Designing a minibinder for an N-acetyltransferase domain

The target is an N-acetyltransferase domain-containing protein from Puia, or possibly one domain of it. Its site spans helices, strands and loops, and mixes nonpolar and charged side chains.

Target sequence: MKGPFSVRPICKETDRTIVRELFRQEFYGPLQLLYPDEGLWEIYDSMETDDAYGAYLVFYNDRLLLLLEVHPPVQMDLAADYMSKPGTIGIYCFYANRQDPMNLPAIRTCIDALLGYRSIKRIVTRVNFVGPQDPRVALLEQAGFRRLAKSPDKSAIYYCTQDTFSLLGKNQNKHLLQNTF

Starting binder, 65 residues: SLLEKYQEQIKELNEDYERAMAKAEKEMREKGYSEKEIFIVLRSITVDYLLYHQFLTQQFLKAEQ

Co-folded model of the target and the binder:
Amino acid sequence: MKGPFSVRPICKETDRTIVRELFRQEFYGPLQLLYPDEGLWEIYDSMETDDAYGAYLVFYNDRLLLLLEVHPPVQMDLAADYMSKPGTIGIYCFYANRQDPMNLPAIRTCIDALLGYRSIKRIVTRVNFVGPQDPRVALLEQAGFRRLAKSPDKSAIYYCTQDTFSLLGKNQNKHLLQNTF
Amino acid sequence: SLLEKYQEQIKELNEDYERAMAKAEKEMREKGYSEKEIFIVLRSITVDYLLYHQFLTQQFLKAEQ
């Protein structure tokens, strides 16, 4: 069976309940207090639309795995020159269940699809408050990200290119990665 | 003690969070980022804070057993 992952843009008219339920989970609950439902949808409506920018729901069969945000890269103090290079995009993921074993292959599927865009050369993401044995870092590295830079306040910038992603792909069972975009 | 170590970790995390939020907003406004870009960054810092806070708390609870 080909392509068990599905990815689609969120839709304001039909996805309010799914998005609300995602952000009401225990560790996202305080986020709903800071960004009420209409505020969240204003964020998603304000994202510039091009080939990739936006918010996407990612499923394994019918099970929601994560919400993927694709946005312009953050050009802050650290790594700003790298992040300003043409073809750079930023991402962030909100997981329905961080322990779901399908999260890693789903993220890899998303990265592969994003790097398939002619306009996209590199994907960056920021991890704040990096600590020892950080599971967020472990997941990124397994997905093909490498550390680019870290700042004095314990945040770090990670990057992924076709080269870093393809190296990990050579070590993977090739039947796991299907084109589902 | 385990509790004292945990309390110090949370204190440090809270200080890091406040500093990161203030720094990100100040620097991004100075560089002319849009309100949506600033908001995306501030939100991601808050989510990372909540996730790491939960991680530390679970580590403490496991060790307390």

All structures and binding changes here are computed predictions, not measurements. Each variant is made from, and compared with, the best design so far, called the working design.

What does I45Y do? Ile45, in the binder's second helix, rests against target Asn128 and Phe129.

Result: Predicted binding is about the same, so Ile45 stays. Tyrosine keeps both contacts and hydrogen-bonds to target Arg126, with no evident benefit.

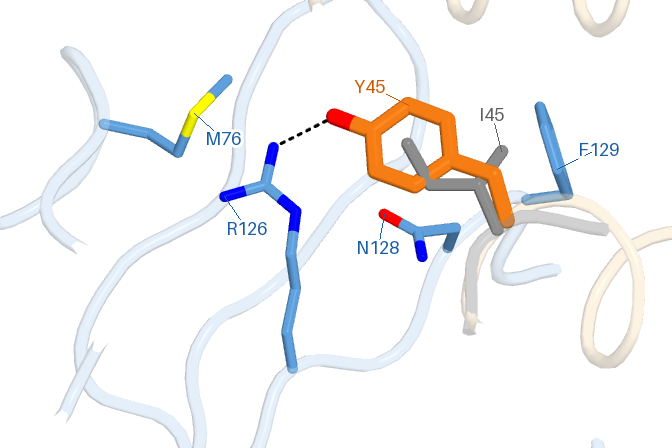
I45Y, old side chain gray and new orange, with target Arg126, Asn128 and Phe129 in blue. Each close-up shows one of several predicted models, with close polar atoms joined by dashes; the text follows the consensus of the predictions, so the two can differ.

How does Y17F fare? Tyr17, in the binder's first helix, lies against target Phe129.

Result: The variant is predicted to bind better and becomes the working design. Phenylalanine keeps the contact, suggesting that this spot prefers a side chain without the polar hydroxyl.

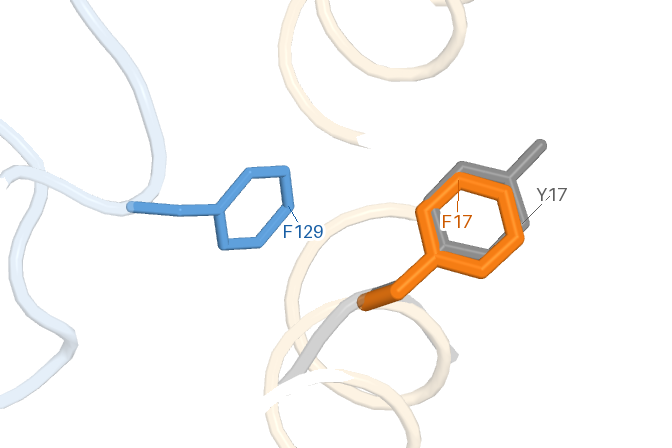
Y17F beside target Phe129.

What follows from L51E? Binder Leu51, in the second helix, touches target Phe27, Arg98 and Arg136.

Result: This is expected to be a stronger binder, and the edit is kept. Glutamate forms a salt bridge with target Arg98, and its charge probably suits these basic surroundings.

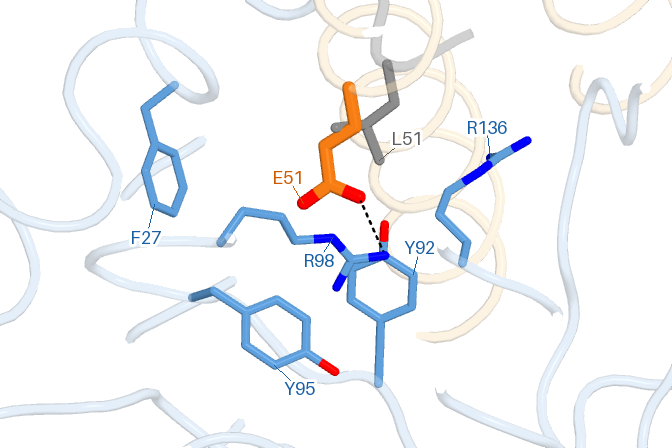
L51E with target Phe27, Arg98 and Arg136.

What about K36A? Early in the second helix, binder Lys36 touches target Ser46, Met47 and Tyr53 and forms a salt bridge with Asp50.

Result: The variant is inferior by the score and is dropped. Alanine only grazes target Ile43 and Ser46, so lost reach and charge are plausible causes.

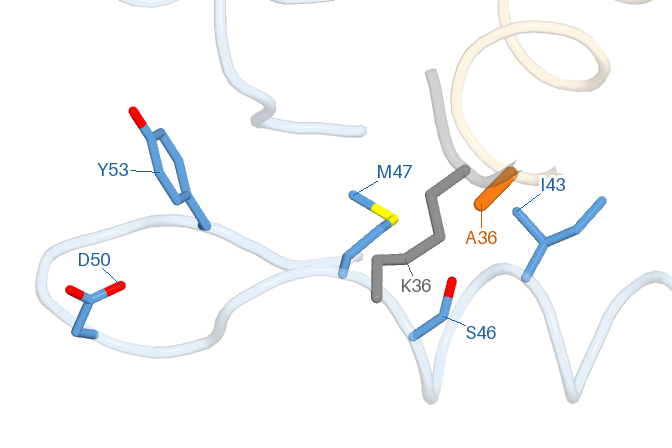
K36A with target Ser46, Met47, Asp50 and Tyr53.

How does F39L/D48T compare? In the second helix, binder Phe39 sits among target Tyr35, Leu40, Ile43 and Met47. Binder Asp48 hydrogen-bonds to target Tyr92 and Asn128, touches Phe129 and forms a salt bridge with Arg136.

Result: It is predicted to bind far worse, and neither edit is kept. No reliable bound arrangement emerges. Disruption of the aspartate's polar network is a reasonable guess, but the edits' effects cannot be separated.

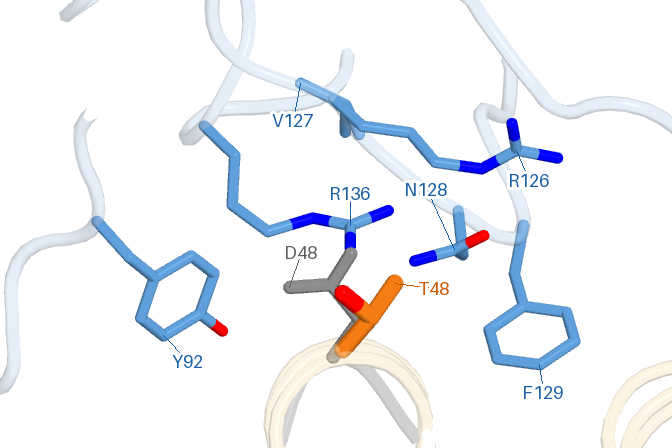
D48T, laid onto the earlier design's pose, with target Tyr92, Asn128 and Arg136.

What is the effect of K31H/Y52N? Binder Lys31, in the first helix, pairs with target Asp77, while binder Tyr52, in the second, lies against target Gly131, Asp134 and Arg136.

Result: A weaker binder is expected, so both edits are set aside. Histidine finds no lasting partner, and asparagine only brushes target Asn128, Phe129 and Arg136. Either loss could be responsible.

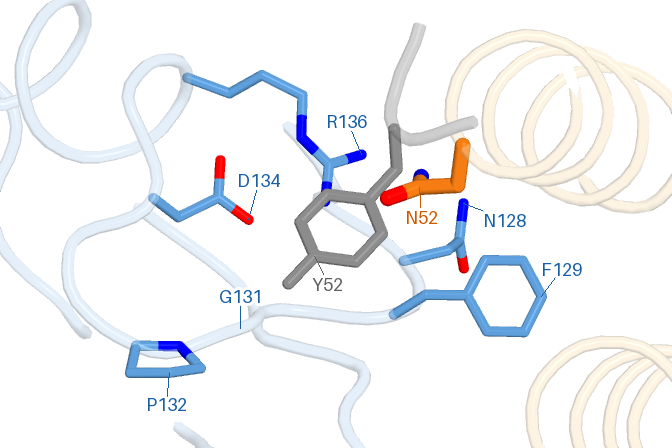
Y52N with target Gly131, Asp134 and Arg136.

What happens with F39A, which removes the binder's ring from among target Tyr35, Leu40, Ile43 and Met47?

Result: The variant is predicted to bind worse, and Phe39 stays. Alanine retains only target Tyr35, and a new hydrogen bond to it from the binder's backbone apparently cannot replace the lost packing.

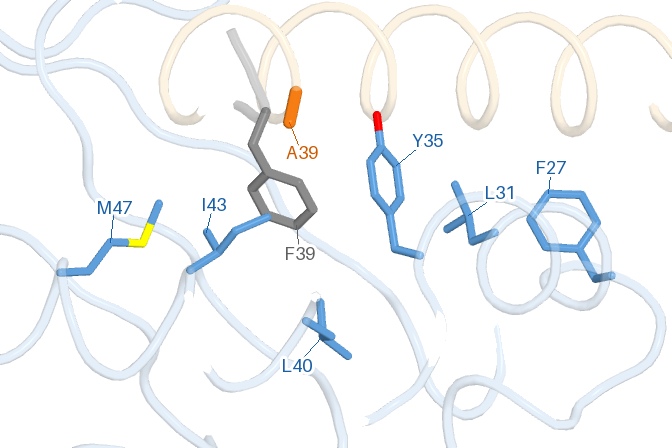
F39A with target Tyr35, Leu40, Ile43 and Met47.

How does K36R fare, replacing the binder lysine that meets target Ser46, Met47, Asp50 and Tyr53?

Result: By the score it is inferior, so lysine remains. Of those partners, arginine keeps only Ser46. Positive charge alone seems insufficient, and the side chain's shape may matter too.

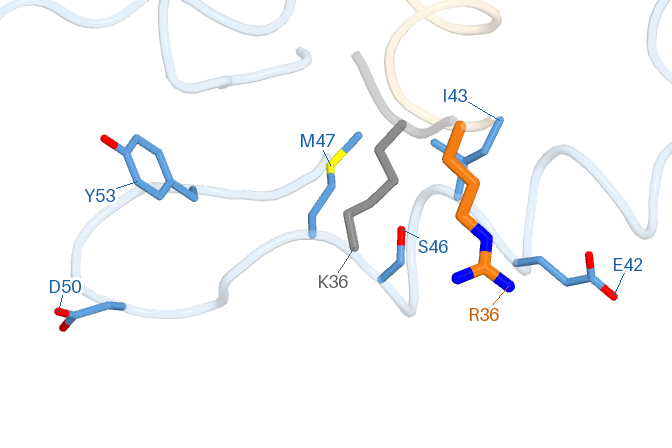
K36R with target Ser46, Met47, Asp50 and Tyr53.

What does E12Q/M28L do in the first helix? Binder Glu12 forms a salt bridge with target Lys154, and binder Met28 just reaches target Val74 and Met76.

Result: Predicted binding is essentially unchanged, and neither edit is carried forward. Glutamine loses the salt bridge, while leucine settles against target Val74 and Met76. The effects may cancel, or both may be small.

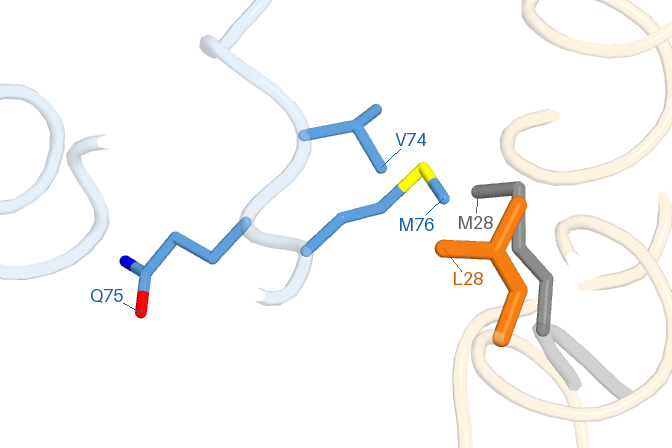
M28L with target Val74, Gln75 and Met76.

What comes of D48F, which replaces the binder aspartate linked to target Tyr92, Asn128 and Arg136?

Result: This is expected to be a far weaker binder and is discarded. The binder shifts, the new ring meets target Asn128, Phe129 and Lys154, and binder Leu13 and Asp16 leave target Phe129. The aspartate's hydrogen bonds and salt bridge probably hold the binder in place.

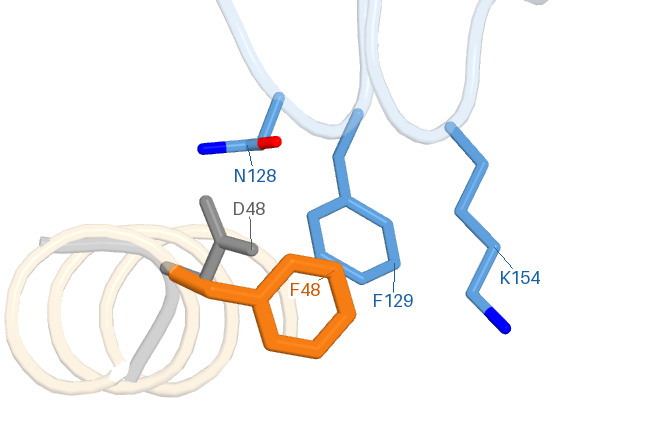
D48F, with the old binder laid onto the new pose, beside target Asn128, Phe129 and Lys154.

What about E25D? Binder Glu25, in the first helix, has no consistent contact with the target.

Result: The two designs are about level by the score, so Glu25 stays. Aspartate also lacks a steady partner, which likely explains the tie.

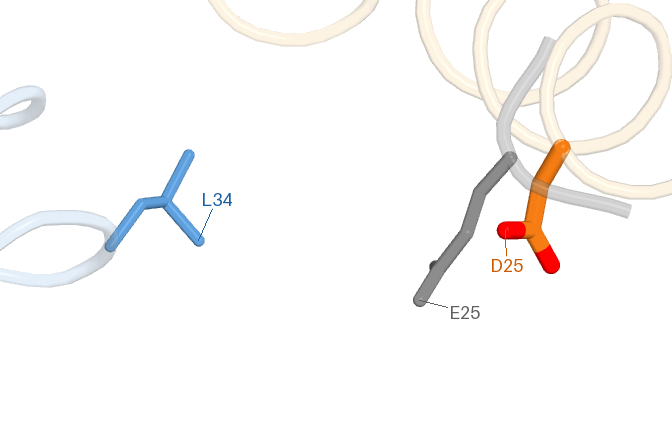
E25D with target Leu34.

How does L13K compare? Binder Leu13, in the first helix, rests on target Phe129.

Result: The variant is predicted to bind far worse and is dropped. Lysine still touches target Phe129 but brings a positive charge close to target Lys154, so repulsion is a likely cause.

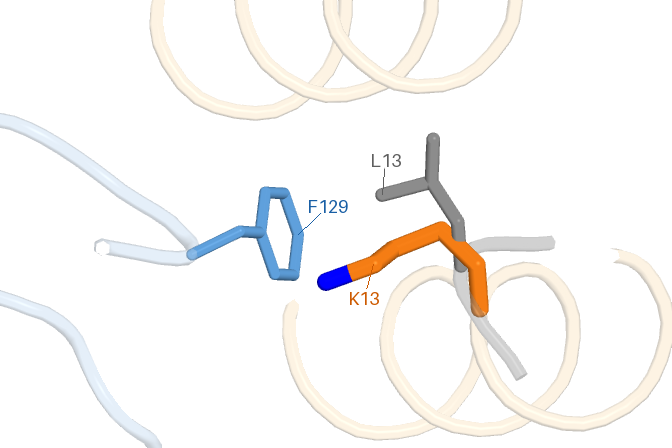
L13K beside target Phe129.

What does V47I do? Binder Val47, in the second helix, sits against Tyr92 and Phe94 on a target strand.

Result: A weaker binder is expected, and valine remains. Isoleucine also reaches target Tyr28 and Leu31, while binder Lys36 and Phe39 lose some packing. Similar losses accompany neutral variants, so the contacts do not clearly explain this outcome.

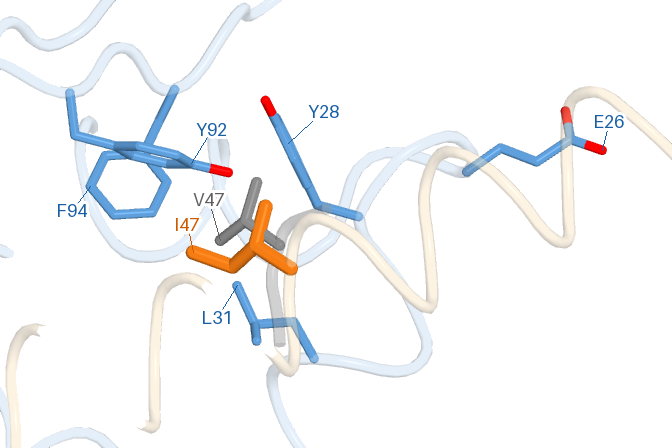
V47I with target Tyr28, Leu31, Tyr92 and Phe94.

What follows from F39Y, adding a hydroxyl to the binder ring beside target Tyr35, Leu40, Ile43 and Met47?

Result: It is predicted to bind about equally well, and the working design stands. Tyrosine keeps all those partners except Met47, presumably preserving packing that alanine could not.

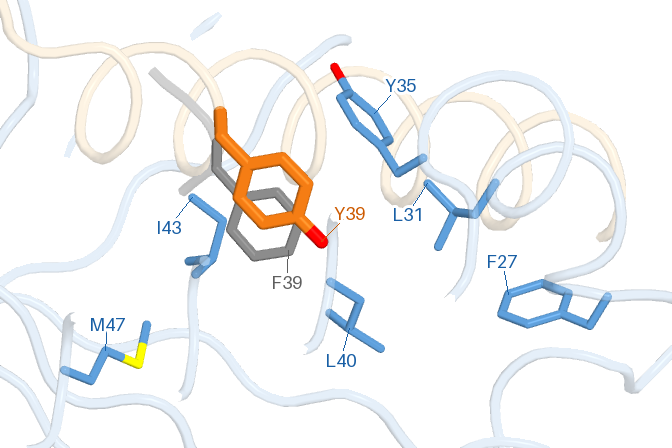
F39Y with target Tyr35, Leu40, Ile43 and Met47.

How does F17I fare? In the working design, binder Phe17 touches target Pro30 and Phe129.

Result: The variant is comparable by the score and is not adopted. Isoleucine keeps the contact with target Phe129, suggesting that nonpolar character matters more here than an aromatic ring.

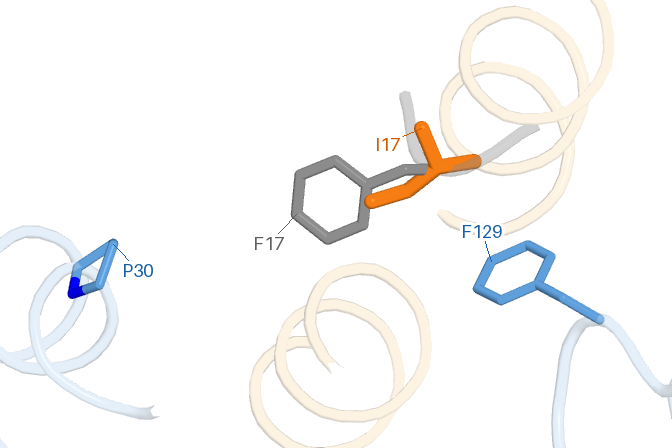
F17I with target Pro30 and Phe129.

What is the effect of F39Q/I40R? Binder Phe39 meets target Tyr35, Leu40, Ile43 and Met47, and its helix neighbour Ile40 meets target Met47, Tyr53, His71 and Val74.

Result: The variant is superior by the score, and both edits are kept. Glutamine only skims target Tyr35 and Ile43. Arginine lies along target Ile43, Glu69 and His71 and hydrogen-bonds to the histidine. Its polar contacts may outweigh the lost ring, though neither edit is tested alone.

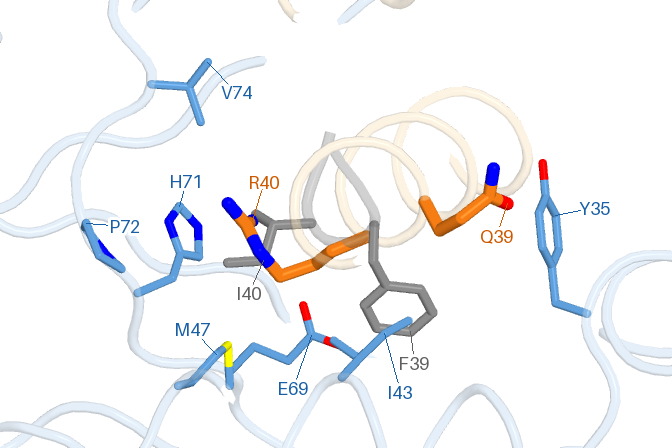
F39Q/I40R with target Tyr35, Ile43, Glu69 and His71.

The best design overall carries Y17F/F39Q/I40R/L51E. It is predicted to bind far better than the starting binder, with a confidently modelled interface.

Final sequence: SLLEKYQEQIKELNEDFERAMAKAEKEMREKGYSEKEIQRVLRSITVDYLEYHQFLTQQFLKAEQ

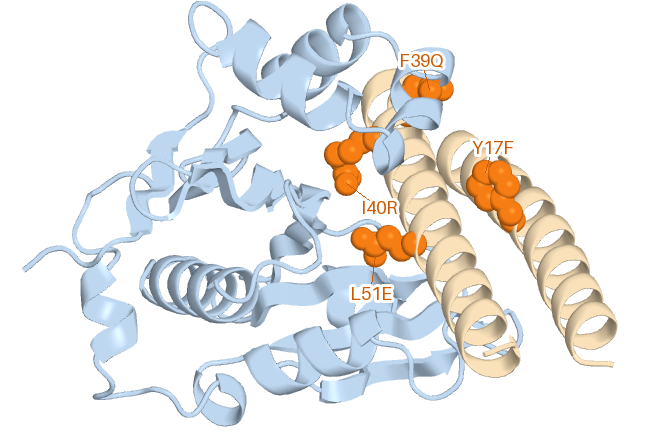
The final complex, target pale blue and binder pale orange, with side chains that differ from the start as orange spheres.

The predictions favor a binder that surrounds target Phe129 with nonpolar side chains, including leucine at binder position 13 and phenylalanine or isoleucine at 17. They favor aspartate at binder position 48, linked to target Tyr92, Asn128 and Arg136, and glutamate at 51 near target Arg98, although that salt bridge is not evident in the final model.

Elsewhere on the binder, they prefer lysine to alanine or arginine at 36, and valine to isoleucine at 47. Position 39 does better with an aromatic ring than with alanine when Ile40 is its neighbour, but Gln39 with Arg40 does better still. Binder Lys31 and Tyr52 are worth keeping, on evidence that covers only the pair. The clearest things to avoid are a positive charge at 13, near target Lys154, and a bulky nonpolar ring in place of the binder's Asp48.